# Reading a Minibinder Interface on a Streptomyces DUF317 Domain, One Change at a Time

The surface this binder covers is mostly the face of a beta sheet, greasy in the middle, with a tryptophan on one side and an acidic loop on the other. It belongs to a DUF317 domain-containing protein from Streptomyces, and the sequence used here may be one domain of it. The binder is a 90-residue helical minibinder.

Target sequence: MTVWWPLPKGLDAVLLPAGEWWDAVRVPAYLGEGVLTRLGSASGAVIRDPYGSRLYWLVEPESAQGWSFCEFAAVQVLGEASWVTVPPSSRLHPPGPHWAVPCTPAGSLTPTAALHAALHATITQNLGPRPRPAPPQQAAPSQTAPTQAAPSQERG

Starting binder sequence: SGLDVRVAAGEEGAIRELARIIVADYKAHRIRVDEDELFREIKRQAKKIRKRMPGYSRREQFEALLDFMYDNGVFPSRQLYLDFRAVLAQ

In silico complex, binder last:
Amino acid sequence: MTVWWPLPKGLDAVLLPAGEWWDAVRVPAYLGEGVLTRLGSASGAVIRDPYGSRLYWLVEPESAQGWSFCEFAAVQVLGEASWVTVPPSSRLHPPGPHWAVPCTPAGSLTPTAALHAALHATITQNLGPRPRPAPPQQAAPSQTAPTQAAPSQERG
Amino acid sequence: SGLDVRVAAGEEGAIRELARIIVADYKAHRIRVDEDELFREIKRQAKKIRKRMPGYSRREQFEALLDFMYDNGVFPSRQLYLDFRAVLAQ
Repeated sequence: MTVWWPLPKGLDAVLLPAGEWWDAVRVPAYLGEGVLTRLGSASGAVIRDPYGSRLYWLVEPESAQGWSFCEFAAVQVLGEASWVTVPPSSRLHPPGPHWAVPCTPAGSLTPTAALHAALHATITQNLGPRPRPAPPQQAAPSQTAPTQAAPSQERG
Repeated sequence: SGLDVRVAAGEEGAIRELARIIVADYKAHRIRVDEDELFREIKRQAKKIRKRMPGYSRREQFEALLDFMYDNGVFPSRQLYLDFRAVLAQ
């Protein structure tokens, strides 16, 4: 199989810069598994990283710029200045980064609008359809793991 | 000591040393990375941080660099990131 970008062919993964051949959309695994299910055959290639508990969709560069998801979804668009560990094409299973959806001759990229719609639907399903009465501050979801607080280093 | 300060200041030898540490950590996990490309990325980001944070200490600048690298997939593992954070706390 031949693709138009340096998909690793050996046994080792390669750290590659985003922004040149594709951007990556990084999604927390609990949301990302739902996104995989919704997209089905419409999904392009997807990297699963069990160590970071994240899934990465490859998309057209700059096509996801300006996306605005709710603050709790932790969706991140990785473009220029970001880097992605790309597993070799043969790596389909853990441990470590592997392809949840492998690259195919049809392509590596997910249509950005389809990914956005699947993300939006999955986020809405997981967070509920309506805002609750406003608390003084958002309750800490699991992503508030840096429950701060050690003020670390304003010294010096 | 002072790898943190020297990297934040843009010292090329220090940036090369940091890149080698990162490459070695990736290699231990069977992940290849181009050391020269990584060196250039770290150097570029350190320079941007110095321009953005001119009134901050070198340690504060290095902390910003570490956080940027971790958030953007340049800095490789949570454990290596935590090790560098522990040095900053000393």

On the target, the strand residues Ala13, Val14 and Leu15 form the greasy centre, with Thr85 beside them and Asp12 at the loop end. Trp83 lies further along, next to Ala81 and Ser82. The binder lays the loop of residues 30 to 33 along the first group, while its helices 3 and 4, and the loop after helix 4, cover the second.

All the structures and outcomes below are computed, not measured, so experiments could tell a different story. Each candidate is compared with the parent, the best design so far.

## I31Y

Problem: Ile31 of the binder sits in the loop that crosses the target's central strand. What happens if this branched aliphatic side chain becomes a large aromatic one with a hydroxyl group?

Solution: I31Y comes out far behind the parent in the prediction. In the parent, Ile31 nestles against the target's Ala13, Val14, Leu15 and Thr85. With Tyr31, the model no longer settles on a placement it can trust, so there are no new contacts to read. Tyrosine's extra bulk may simply not suit a site that holds isoleucine. The parent keeps Ile31.

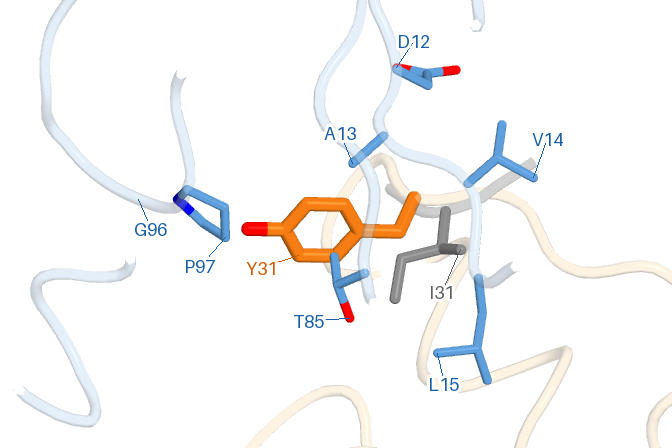
I31Y beside the target's Ala13, Val14, Leu15 and Thr85, with the old side chain in gray, the new one in orange and the target's residues in blue. Only one of the repeated predictions is pictured each time, with dashes for its possible hydrogen bonds; only those that persist from model to model count as bonds in the text.

## E63K

Problem: Glu63 is on the binder's helix 4. Does it matter to the complex if its negative charge becomes a positive one?

Solution: E63K is predicted to leave binding about where it was. Neither Glu63 nor Lys63 keeps a lasting contact with the target, although the modelled pose moves a little. With no steady partner on the target, the reversed charge probably has little to act on. The change is not carried forward.

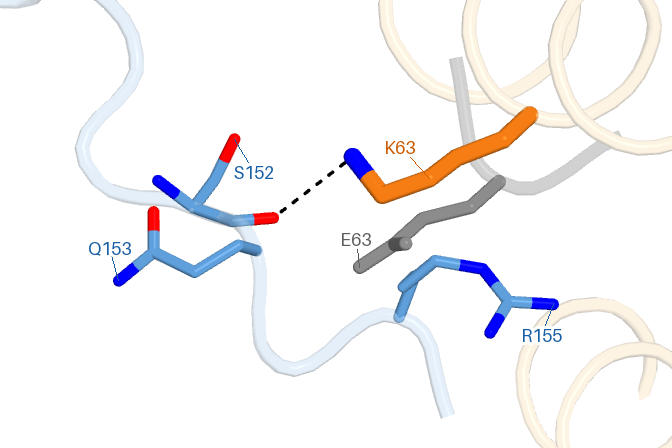
E63K on helix 4, drawn with the target's Ser152, Gln153 and Arg155.

## I31L/E60N/E63A

Problem: This candidate swaps Ile31 for leucine, an aliphatic side chain of the same size but different shape, and replaces two acidic residues on helix 4, Glu60 with asparagine and Glu63 with alanine. Can the loop and the helix take all three?

Solution: Together they are predicted to destabilize the complex severely. Ile31 loses its well-defined place against Ala13, Val14, Leu15 and Thr85, and the model offers no reliable pose for any of the three new residues. Glu60 and Glu63 had no steady target contact to lose, which points suspicion at position 31. Still, leucine was not tried there alone, so the blame stays unassigned. The parent is unchanged.

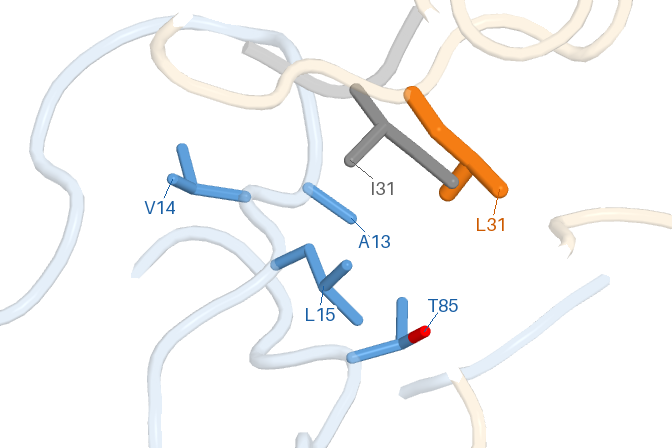
I31L, one of the three changes, beside the target's Ala13, Val14, Leu15 and Thr85.

## E41N

Problem: Glu41 on the binder's helix 3 rests against the target's Trp83. Would a neutral amide serve better there than a carboxylate?

Solution: E41N comes out behind the parent. That is surprising from the contacts alone: Asn41 still touches Trp83 and adds a hydrogen bond to it, while the binder's Glu37 reaches Pro17 and its Leu38 reaches Trp83. These apparent gains don't explain the result. Glu41 stays.

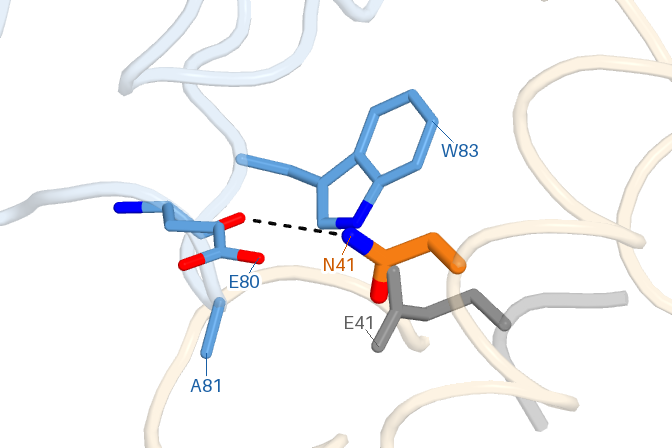
E41N on helix 3, facing the target's Trp83, with Glu80 and Ala81 nearby.

## E41S

Problem: What if the same position, still glutamate in the parent, takes serine, a small side chain with a hydroxyl group?

Solution: E41S is predicted to boost binding, and it becomes part of the parent. Ser41 stays against the target's Trp83 and forms a hydrogen bond with it, while the binder's Leu38 also comes to rest on that tryptophan. Asn41 made much the same contacts, however, so they can't account for serine's advantage.

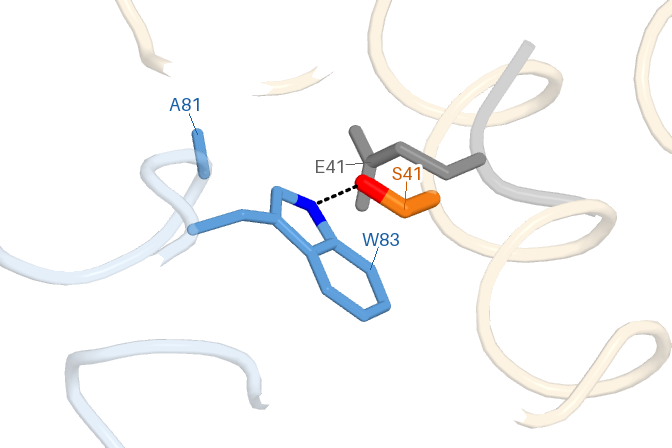
E41S on helix 3, facing the target's Trp83 and Ala81.

## F68H

Problem: Phe68 on the binder's helix 4 covers the target's Ala81. Can histidine, a smaller and more polar ring, do the same work?

Solution: No; F68H is predicted to diminish binding. Phe68 sits snugly on Ala81, whereas His68 only grazes it. A likely reason is polarity, since the small, nonpolar alanine offers more to a greasy ring than to a polar one. Phe68 remains in the parent.

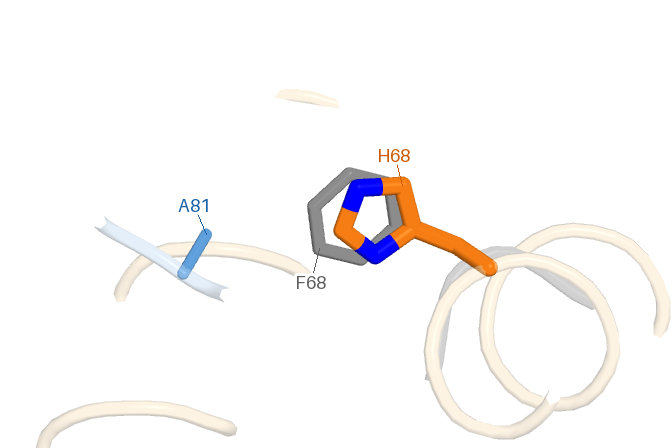
F68H on helix 4, beside the target's Ala81.

## I31G

Problem: Position 31 has been given bulkier and reshaped side chains. What if the side chain is removed altogether, leaving glycine?

Solution: I31G falls far behind the parent. Ile31 covers the target's Ala13, Val14 and Thr85, while Gly31 only brushes Asp12 and Ala13. The pose moves too: the binder's Arg30 gives up its salt bridge with Asp12 and ends up near the target's Arg91, a like charge. The simplest reading is that the loop needs a greasy side chain here. Ile31 stays.

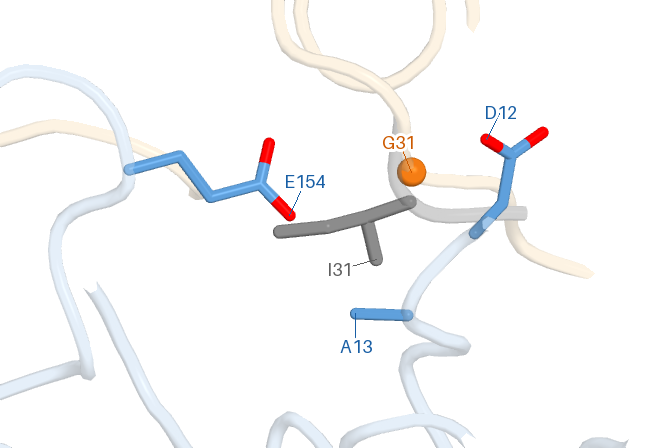
I31G near the target's Asp12, Ala13 and Glu154, with the old binder laid onto the new pose.

## P76N

Problem: Pro76 is in the binder loop that follows helix 4, without a steady target contact. Does replacing this rigid residue with a polar asparagine change anything?

Solution: P76N comes out ahead in the prediction, and Asn76 joins Ser41 in the parent. The contacts give no explanation. Asn76 has no lasting partner on the target in this model, and the shifted pose even loses a backbone hydrogen bond between the binder's Arg30 and the target's Ala13.

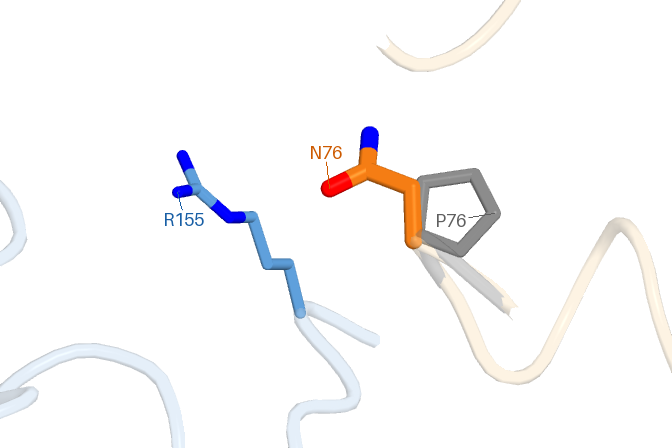
P76N near the target's Arg155, with the old binder laid onto the new pose.

## R30K

Problem: Arg30, in the binder's central loop, forms a salt bridge with the target's Asp12. Will lysine, with the same charge in a different shape, do as well?

Solution: R30K makes no real difference to predicted binding. That holds even though Lys30 only skims Asp12 and Ala13, and the salt bridge is gone. Keeping a positive charge close to the acidic Asp12 may be enough. The parent retains Arg30.

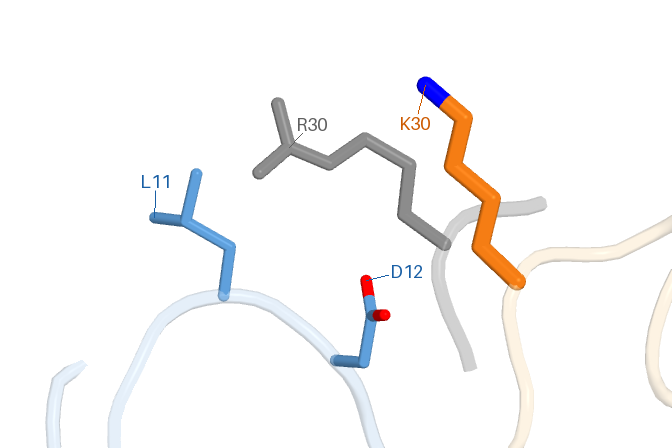
R30K beside the target's Asp12 and Leu11.

## F68H/R78E/L80A

Problem: Histidine returns at position 68, now with two changes on helix 5: Arg78 becomes glutamate, reversing its charge, and Leu80 becomes alanine, a smaller side chain. How does the parent take the set?

Solution: The trio is predicted to weaken the complex greatly. His68 again makes only light contact with the target's Ala81, Arg78's slight touch on Glu154 disappears, and Leu80 had no steady contact to begin with. The binder's Asp71 also loses a backbone hydrogen bond to Gln76. Since F68H alone was already unfavorable, it probably contributes, but the shares of the other two can't be separated. None is kept.

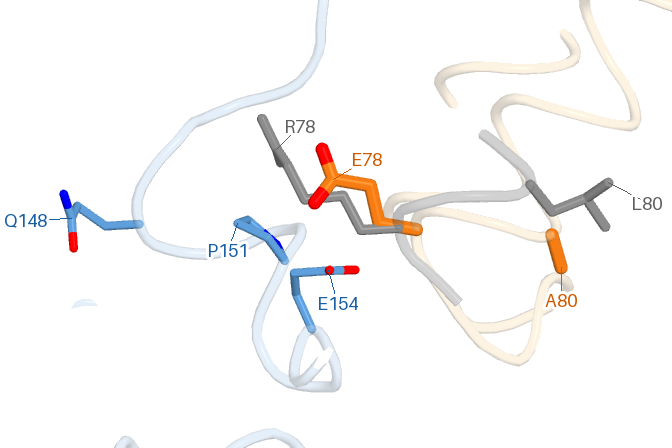
R78E and L80A on helix 5, near the target's Gln148, Pro151 and Glu154.

## N72H

Problem: Asn72 on the binder's helix 4 forms a hydrogen bond with the target's Ser82. Can histidine stand in for it?

Solution: N72H comes out level with the parent. His72 keeps the hydrogen bond and the close fit with Ser82, as well as the backbone hydrogen bond with Trp83. Both side chains are polar and can hydrogen bond, which fits the unchanged result. On its own, the change is not adopted.

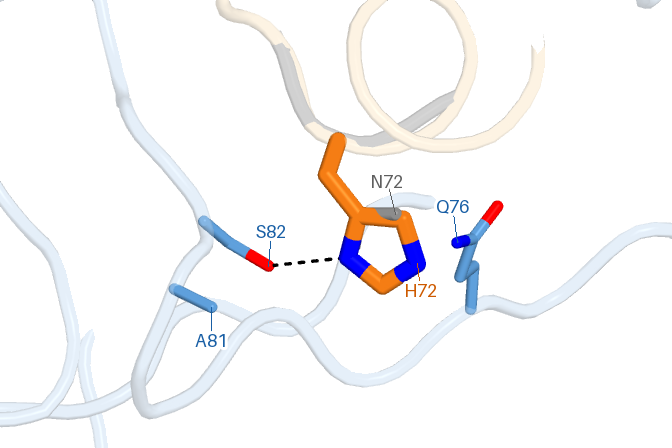
N72H by the target's Ser82, Ala81 and Gln76, with the old binder laid onto the new pose.

## R32L

Problem: Arg32, in the binder's central loop, lies against the target's Asp12 and Val14. Does the complex depend on its charge, or will leucine do?

Solution: R32L is predicted to hold binding steady. Leu32 gives up Val14 but remains against Asp12, and the backbone hydrogen bonds with Ala13 and Leu15 survive. Those bonds don't need a particular side chain, which may be why the swap is tolerated. Arg32 stays in the parent for now.

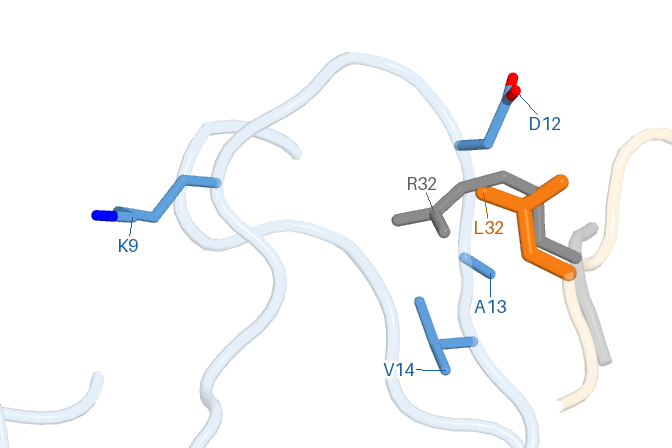
R32L beside the target's Asp12, Ala13, Val14 and Lys9.

## Y26L/R32L/N72H

Problem: R32L and N72H now come together with a new change, Y26L, on the binder's helix 2. Tyr26 leans on the target's Leu15. What does the combination do?

Solution: The trio is predicted to stabilize the complex, and all three changes enter the parent. Leu26 touches Leu15 only lightly, while Leu32 and His72 behave as they did alone. Elsewhere, Ile31 trades Ala13 and Val14 for Leu15, Arg30 regains its backbone hydrogen bond with Ala13, and Asn76 now hydrogen bonds to the target's Asp49. R32L and N72H were each neutral alone, so the gain may come from Y26L or from the three acting together. Y26L was not tried by itself.

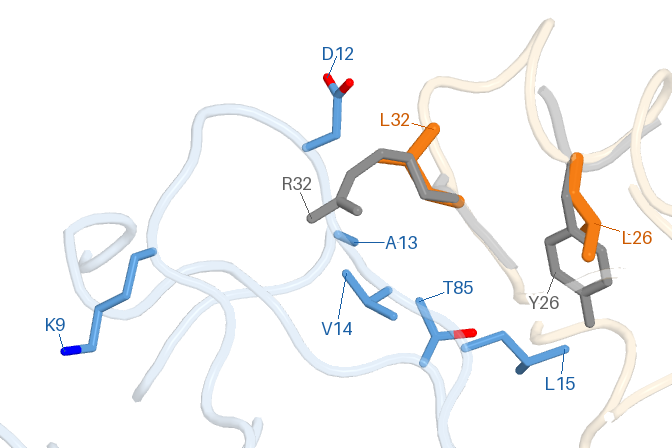
Y26L and R32L near the target's Asp12, Val14, Leu15 and Thr85.

## L38N/Q45N/S77R

Problem: Two changes fall on the binder's helix 3: Leu38, which rests on the target's Trp83, becomes asparagine, and Gln45 becomes the shorter asparagine. The third turns Ser77, in the loop before helix 5, into a large, charged arginine. Can the parent absorb them?

Solution: This candidate drops far behind. Asn38 hardly meets Trp83, Arg77 loses Ser77's contact with Tyr51, and Asn45 keeps the same faint touch on Ala81 that Gln45 had. Asp71's backbone hydrogen bond to Gln76 goes as well, and Asn76 exchanges its bond with Asp49 for one with Thr85. A polar amide is a poorer match than leucine for the broad, aromatic Trp83, but no single change can be held responsible. The parent stands.

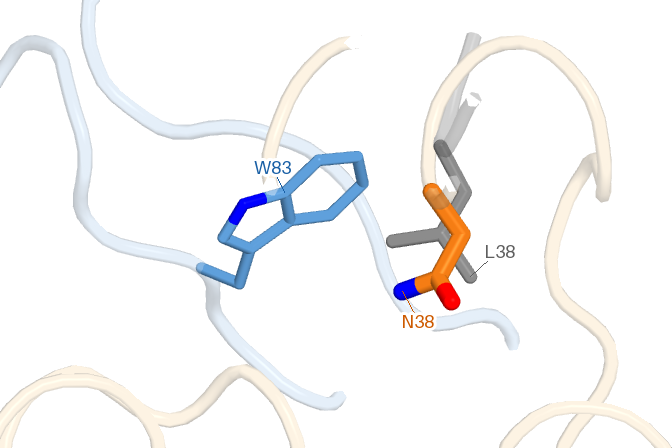
L38N on helix 3, facing the target's Trp83.

## D67E/S77F/R78N

Problem: Asp67 on the binder's helix 4 becomes the longer glutamate, Ser77 becomes a bulky phenylalanine, and Arg78 at the start of helix 5 becomes a neutral asparagine. Does the set help?

Solution: It comes out behind the parent. Phe77 loses the contact Ser77 made with the target's Tyr51, even though Ile31 recovers Ala13 and Val14. Positions 67 and 78 have no steady target contact before or after. The lost Tyr51 contact is a plausible cause, perhaps because phenylalanine is too large for the spot, but this set alone can't prove it. Nothing is carried forward.

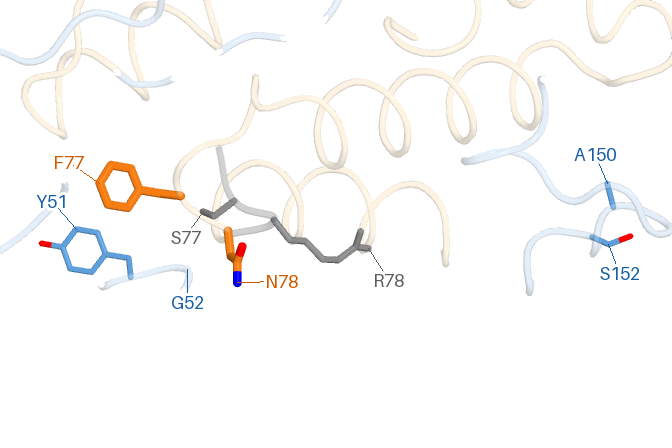
S77F and R78N near the target's Tyr51, Gly52, Ala150 and Ser152.

## D67E

Problem: What does D67E do alone, when the acidic group is kept and only the side chain's length changes?

Solution: D67E is predicted to leave binding essentially unchanged. Neither residue holds a steady contact with the target, and the charge is the same. The shortfall of the previous set therefore more likely lies with S77F, R78N or their combination. Asp67 stays.

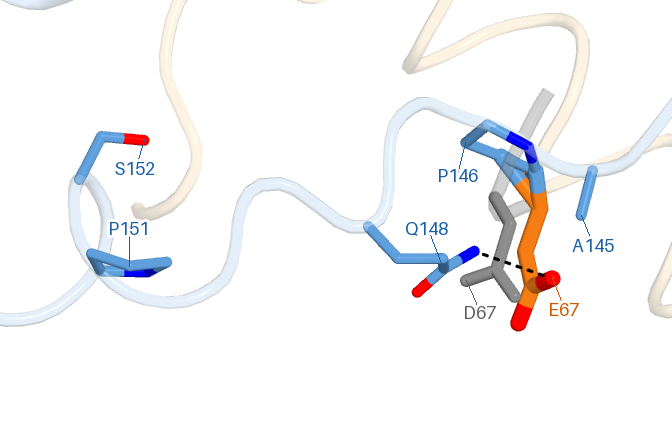
D67E on helix 4, near the target's Ala145, Pro146, Gln148 and Pro151.

## The design that emerges

The best design carries Y26L/R32L/E41S/N72H/P76N, and it is predicted to bind far better than the starting binder.

Final binder sequence: SGLDVRVAAGEEGAIRELARIIVADLKAHRILVDEDELFRSIKRQAKKIRKRMPGYSRREQFEALLDFMYDHGVFNSRQLYLDFRAVLAQ

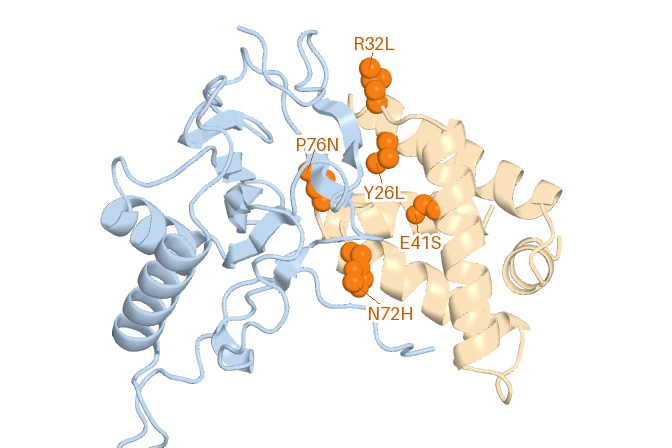
The whole final complex, with the target in pale blue, the binder in pale orange and the side chains that differ from the start as orange spheres.

## What this target wants from a binder

The predictions favor a greasy anchor on the central strand. Isoleucine at binder position 31, set against Leu15 and Thr85, is the clearest case: tyrosine and glycine each cost a great deal, and leucine fared badly in company. Around it, the loop's backbone hydrogen bonds with Ala13 and Leu15 seem to matter more than the side chain at position 32, where arginine and leucine come out even. At position 30, either arginine or lysine suits the acidic Asp12.

Around Trp83 and Ala81, they favor phenylalanine at position 68, with histidine a poor substitute, and probably leucine at position 38, though its replacement was tested only alongside others. Position 41 prefers serine to glutamate, and glutamate to asparagine, for reasons the contacts don't reveal. Position 72 needs a polar side chain that can hydrogen bond to Ser82, and asparagine and histidine serve equally.

In the loop after helix 4, asparagine is favored over proline at position 76, and in the final model it reaches Asp49 and Thr85. Serine at 77 looks worth keeping against Tyr51, since both sets that replaced it with something larger fell behind. Leucine at position 26 is promising but proven only as part of a trio. Positions 63 and 67, away from steady contact, tolerate the single changes tried and offer little to gain.

What to avoid, then, is removing or enlarging the greasy side chain at 31, putting a polar ring over Ala81, and, more tentatively, placing bulk near Tyr51 or a polar amide at position 38 against Trp83.